A loop tryptophan, set among helices that carry both charged and hydrophobic side chains, marks the binding site on the target, a DNA methyltransferase from Cellvibrionaceae (possibly a single domain of it). The binder is a nanobody. All structures and binding outcomes described here are computed, not measured.

Target sequence: MTLPSSLAPFSQRVITLLQSVPYGRVATYGAIAAAAGSPRAARQVVRLLHACSDKYQLPWHRIVNRDGEIVLSDEASRWRQARLLEAEGVSVDARGRVDLPRFGWQPPG

Starting nanobody: QLQLVESGGGLVQAGGSMRLSCAASRNIVLYPVGWHRQAPGKQRELVAKILATSTDYADSVKGRFTISRDNTKNTVYLQMNSLKVEDTAVYYCAAETFFGKRTYWGQGTQVTVSS

Numbering is sequential along each chain and follows no antibody scheme. In the starting model, CDR1 residues Arg26, Leu30 and Pro32 rest against target Gln57, His61/Leu84 and Arg80, respectively. In CDR2, Leu51 covers target Trp79, Arg80 and Leu84, while Ser54 hydrogen-bonds to target Arg83. In CDR3, Thr97 meets target Asp54 and Arg80, and Phe98 and Phe99 lie against target His50 and Leu72. Each design is made from, and compared with, the best so far, called the baseline.

The P32Q/F98E variant is predicted to enhance affinity greatly. Binder Phe98 lay against target His50, Ser53, Trp60 and Leu72; Glu98 keeps the tryptophan contact, hydrogen-bonds to target Ser77 and forms a salt bridge with target Arg80, despite a nearby like charge on target Asp74. Binder Gln32 only grazes that arginine, and binder Arg26 gains a salt bridge to target Asp54. The new polar contacts may explain the gain, though neither substitution is isolated. Both enter the baseline.

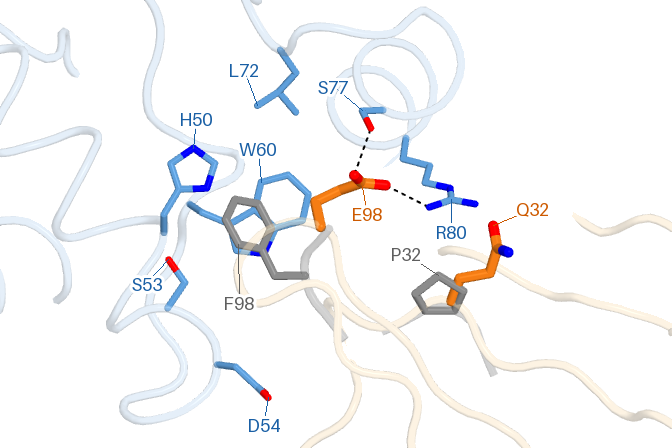
F98E and P32Q near target Trp60, Ser77 and Arg80, with old side chains gray, new ones orange and target residues blue. These views use one predicted model apiece and draw its polar contacts as dashes; a bond that most other predictions lack is treated as absent in the text.

If E98P is made, predicted binding is better. Binder Pro98 gives up the glutamate's polar bonds and sits against target Ser53 and Trp60, while binder Glu96 and Thr97 gain backbone hydrogen bonds with target Arg80. Proline may hold the loop in a suitable shape, and it also removes the charge near target Asp74. Pro98 is carried forward.

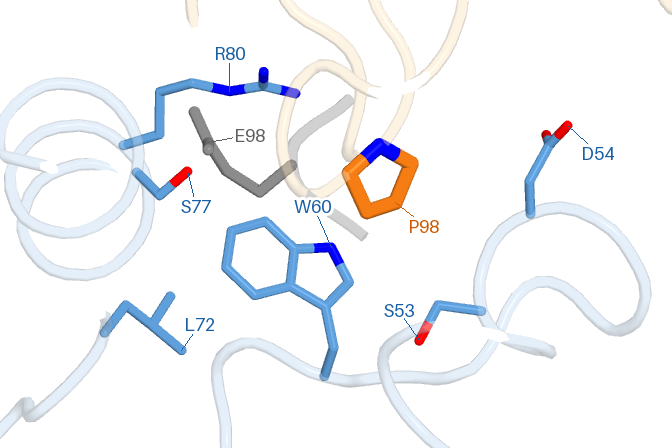
E98P beside target Ser53, Trp60, Ser77 and Arg80.

Engineered into the baseline, R26Q/N27L loosens modelled binding sharply. Binder Arg26 paired with target Asp54 and leaned on target Gln57; neutral Gln26 loses the salt bridge and scarcely reaches the glutamine. Binder position 27 is marginal before and after, so the lost charge pair is the likelier cause. The baseline stands.

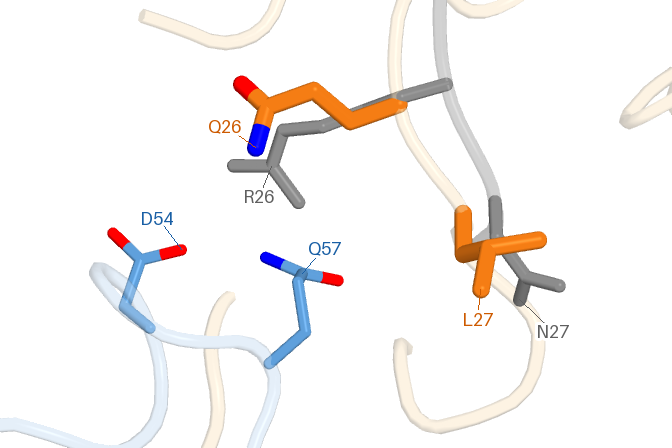
R26Q/N27L with target Asp54 and Gln57.

With L30T/K101N, computed binding deteriorates against the baseline. Binder Thr30 keeps the leucine's contact with target Leu84 but trades target His61 for Trp60. Binder Lys101 touched target His50, whereas Asn101 finds no lasting partner. Either shorter side chain could cover less of the target, and neither is kept.

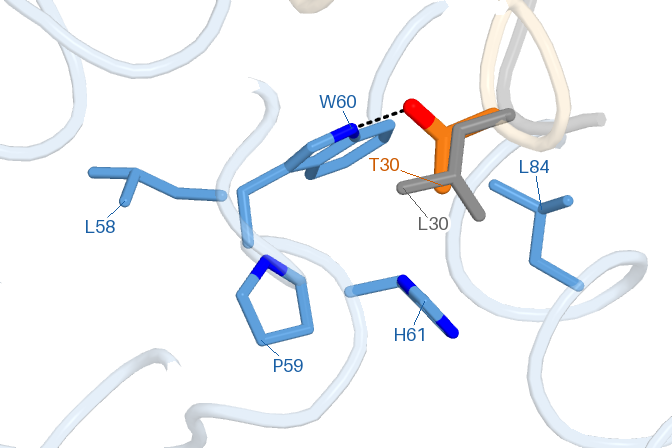
L30T among target Trp60, His61 and Leu84.

F99T weakens predicted affinity greatly. The ring of binder Phe99 nestled among target Leu49, His50, Trp60 and Leu72. Thr99 leaves that patch to hydrogen-bond with target Asp54, which loses its bonds to binder Arg26 and Tyr31. The new polar contacts apparently cannot replace a large ring on a mostly hydrophobic surface, and phenylalanine stays.

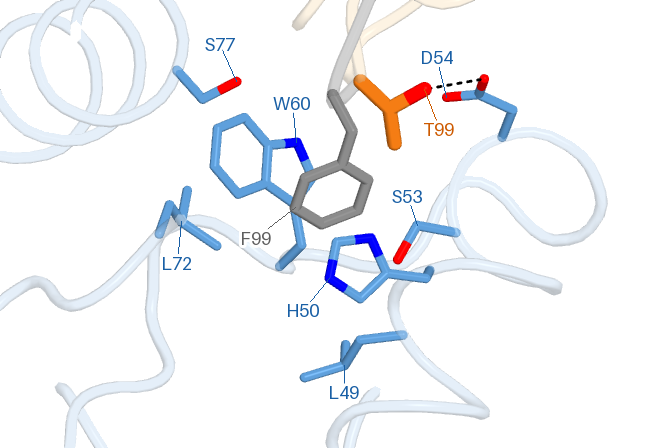
F99T with target Leu49, His50, Asp54, Trp60 and Leu72.

When T97L is introduced, the modelled complex is weaker. Binder Leu97 still touches target Asp54, but neither it nor binder Glu96 retains a backbone hydrogen bond with target Arg80, and binder Phe99 slips off target Leu49. The bulkier side chain may displace the loop. The baseline is unchanged.

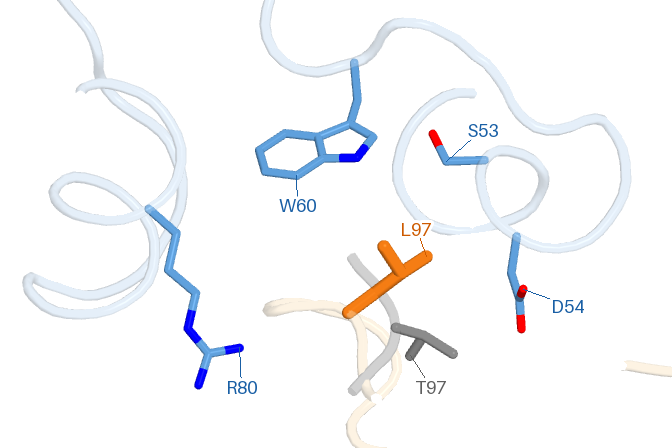
T97L near target Ser53, Asp54, Trp60 and Arg80.

The P98F/F99T variant is expected to reduce affinity severely. Binder Phe98 adds target His50 and Leu72 to the proline's contacts, but binder Thr99 only skims the surface. Since F99T alone already brings a large predicted loss, a ring one position earlier seems unable to stand in for the missing one. Neither substitution is retained.

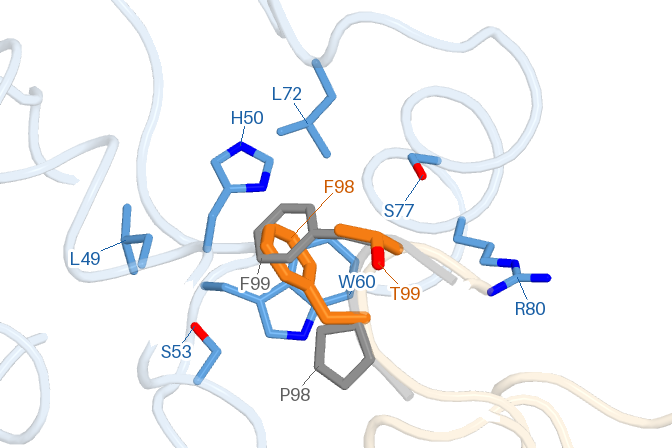
P98F/F99T with target Leu49, His50, Trp60 and Leu72.

If R26Y/Y104W is made, binding is predicted to be much poorer. Binder Tyr26 still lies against target Gln57 but cannot form the salt bridge to target Asp54. Binder Tyr104 hydrogen-bonded to that same aspartate, which Trp104 hardly reaches. Both substitutions thus strip partners from one carboxylate, a plausible shared cause, and both are dropped.

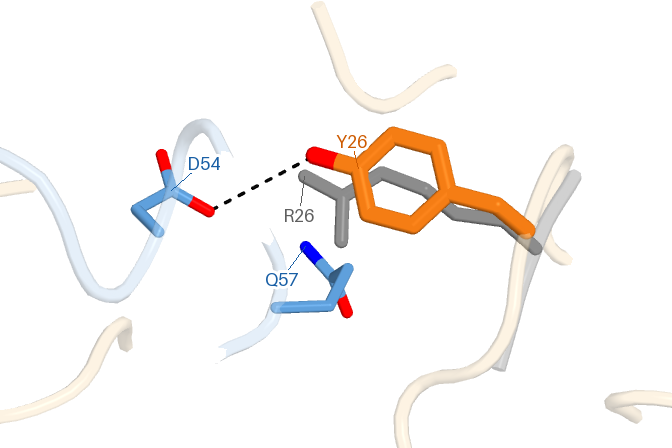
R26Y beside target Asp54 and Gln57.

Built into the baseline, Q32P/T97G roughly preserves computed binding. Binder Pro32 meets target Arg80 more closely than glutamine did. Binder Gly97 loses contact with target Asp54 but keeps its backbone hydrogen bond with the arginine, and binder Leu30 gains such a bond. Gains and losses may cancel, and the baseline remains as it was.

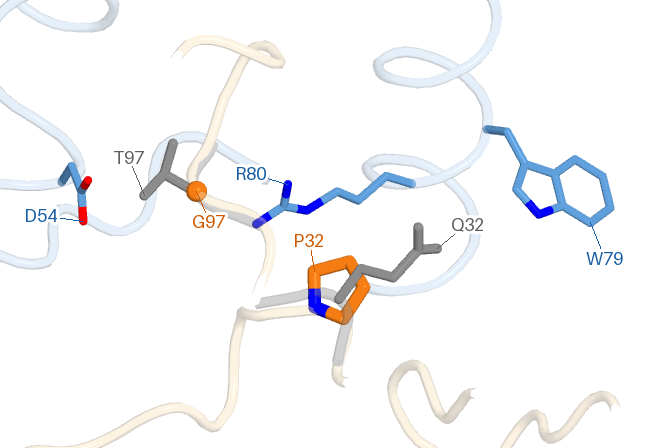
T97G and Q32P with target Asp54, Trp79 and Arg80.

With S54Y/T97A, predicted binding improves over the baseline. Binder Ser54 touched target Trp79; the longer Tyr54 lies along target Arg83 and hydrogen-bonds to target Glu86. Binder Ala97 preserves the threonine's contacts with target Asp54 and Arg80, and binder Leu30 gains a backbone hydrogen bond with the latter. The tyrosine's reach is a plausible contributor, though the effects are not separated. Both substitutions join the baseline.

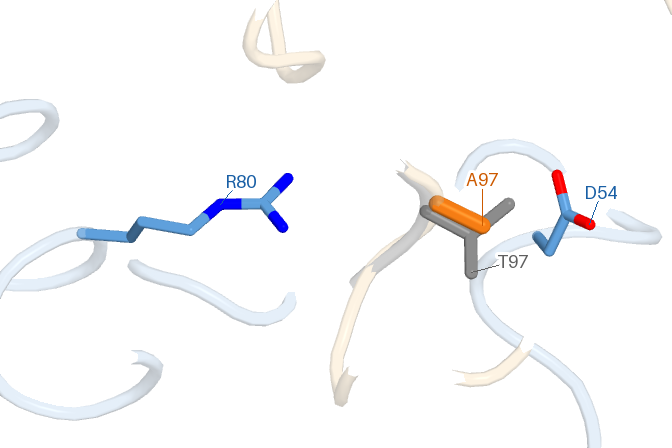
T97A beside target Asp54 and Arg80.

Y54Q/P98D weakens modelled affinity markedly. Binder Gln54 touches target Trp79 in place of Arg83 and Glu86. Binder Asp98 forms a salt bridge with target Arg80, but that arginine loses its backbone hydrogen bonds with binder Leu30 and Glu96. Added charge pairing appears not to repay these losses, and the design is set aside.

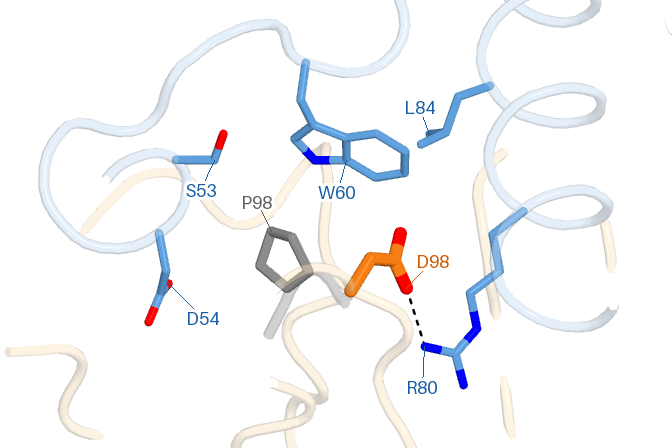
P98D with target Ser53, Asp54, Trp60 and Arg80.

When Y54E/P98K is introduced, the predicted complex is far weaker. Binder Glu54 stays against target Arg83 but loses the hydrogen bond to target Glu86, whose charge it shares. Binder Lys98 keeps target Trp60 while leaving target Ser53 and Asp54 for Ser77, and the salt bridge of binder Arg26 disappears. Either substitution could be responsible, and neither is kept.

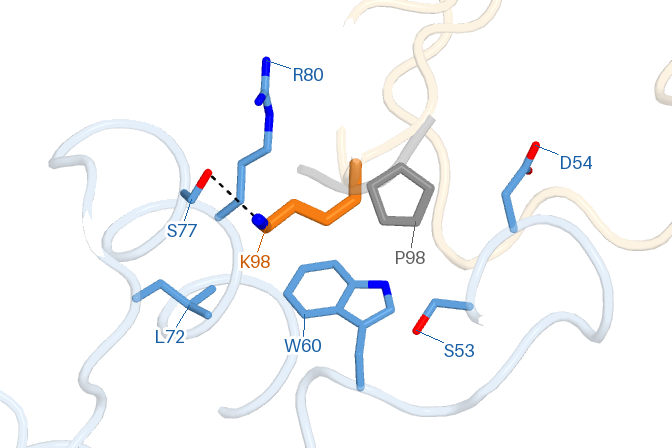
P98K near target Ser53, Asp54, Trp60 and Ser77.

The A97T/P98F variant is computed to reduce affinity. Binder Phe98 rests on target Trp60, Ser77 and Arg80, abandoning the proline's contacts with target Ser53 and Asp54. Binder Leu30, Glu96 and Thr97 all lack their former backbone hydrogen bonds with the arginine. Threonine supported such a bond when next to proline, which points tentatively to P98F. The baseline holds.

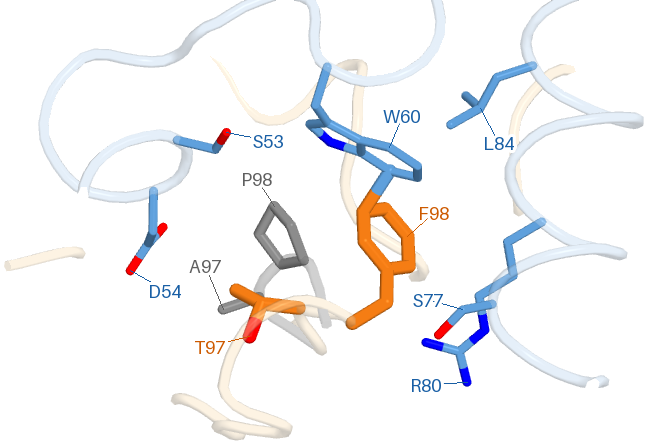
P98F and A97T with target Asp54, Trp60, Ser77 and Arg80.

If V29I/A97S is made, binding is expected to be comparable. Binder position 29 only brushes target Leu84 with either side chain, and binder Ser97 reproduces the alanine's contacts with target Asp54 and Arg80. This fits a tolerance for small residues there. Neither substitution is carried forward.

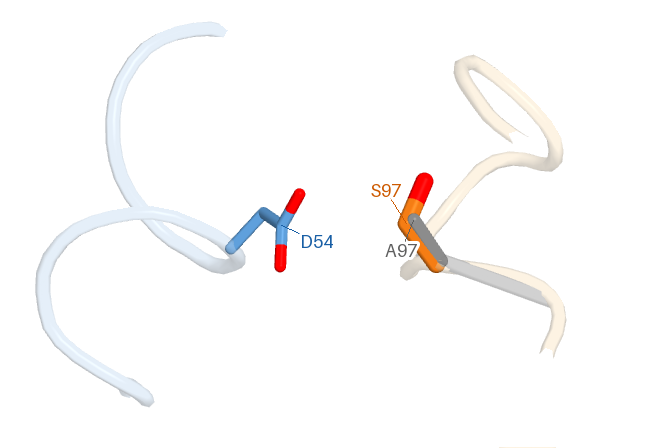
A97S beside target Asp54.

Engineered into the baseline, L51I/P98K loosens predicted binding greatly. Binder Ile51 keeps target Trp79, Arg80 and Leu84 but loses Arg83, while binder Lys98 exchanges target Ser53 and Asp54 for Leu72 and Ser77. The backbone hydrogen bonds linking target Arg80 to binder Leu30, Glu96 and Ala97 vanish. Losing the proline may unsettle the loop, although the isoleucine's share is unknown. The baseline is retained.

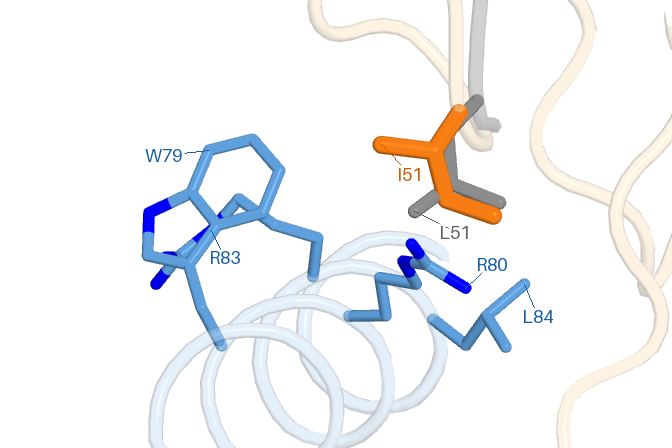
L51I among target Trp79, Arg80, Arg83 and Leu84.

With L51D, modelled binding deteriorates against the baseline. Binder Asp51 forms salt bridges with target Arg80 and Arg83 but gives up the leucine's contacts with target Trp79 and Leu84, and binder Ala97 loses its backbone hydrogen bond. Despite its arginines, this helix face seems better served by a hydrophobic side chain, so leucine stays.

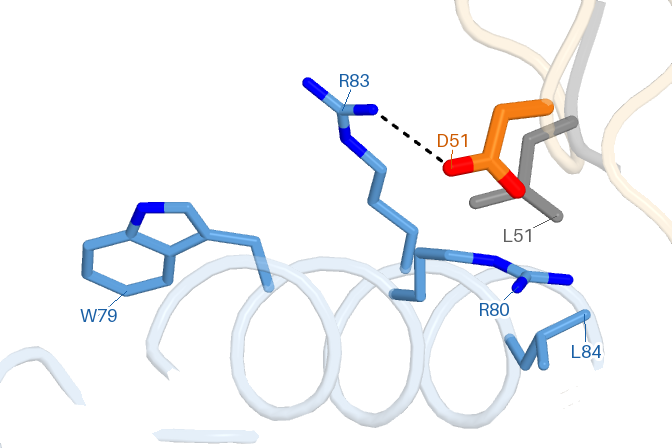
L51D with target Trp79, Arg80, Arg83 and Leu84.

The best design overall carries P32Q/S54Y/T97A/F98P relative to the start. It is predicted to bind far better than the starting nanobody, and its interface is modelled with confidence.

Final nanobody: QLQLVESGGGLVQAGGSMRLSCAASRNIVLYQVGWHRQAPGKQRELVAKILATYTDYADSVKGRFTISRDNTKNTVYLQMNSLKVEDTAVYYCAAEAPFGKRTYWGQGTQVTVSS

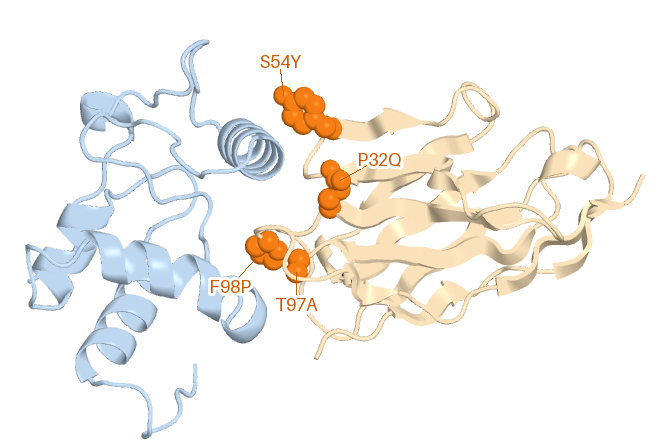
The whole final complex, with the target pale blue, the binder pale orange and side chains that differ from the start as orange spheres.

The predictions favor a binder that covers two largely hydrophobic patches: Phe99 on target Leu49, His50, Trp60 and Leu72, and Leu51 on target Trp79, Arg80, Arg83 and Leu84. They also favor proline at binder position 98, against target Trp60, preceded by a small residue at 97, an arrangement that accompanies backbone hydrogen bonds with target Arg80.

Evidence from paired substitutions is less direct. It supports keeping the positive Arg26 and the hydrogen-bonding Tyr104 of the binder on target Asp54, a leucine at binder position 30 against target His61 and Leu84, and a tyrosine at binder position 54 reaching target Arg83 and Glu86. Binder positions 29 and 32 appear more tolerant. The predictions disfavor bulk at binder position 97, replacing binder Pro98, removing the partners of target Asp54, and trading either hydrophobic anchor for a small polar or charged side chain, even when it makes new hydrogen bonds or salt bridges.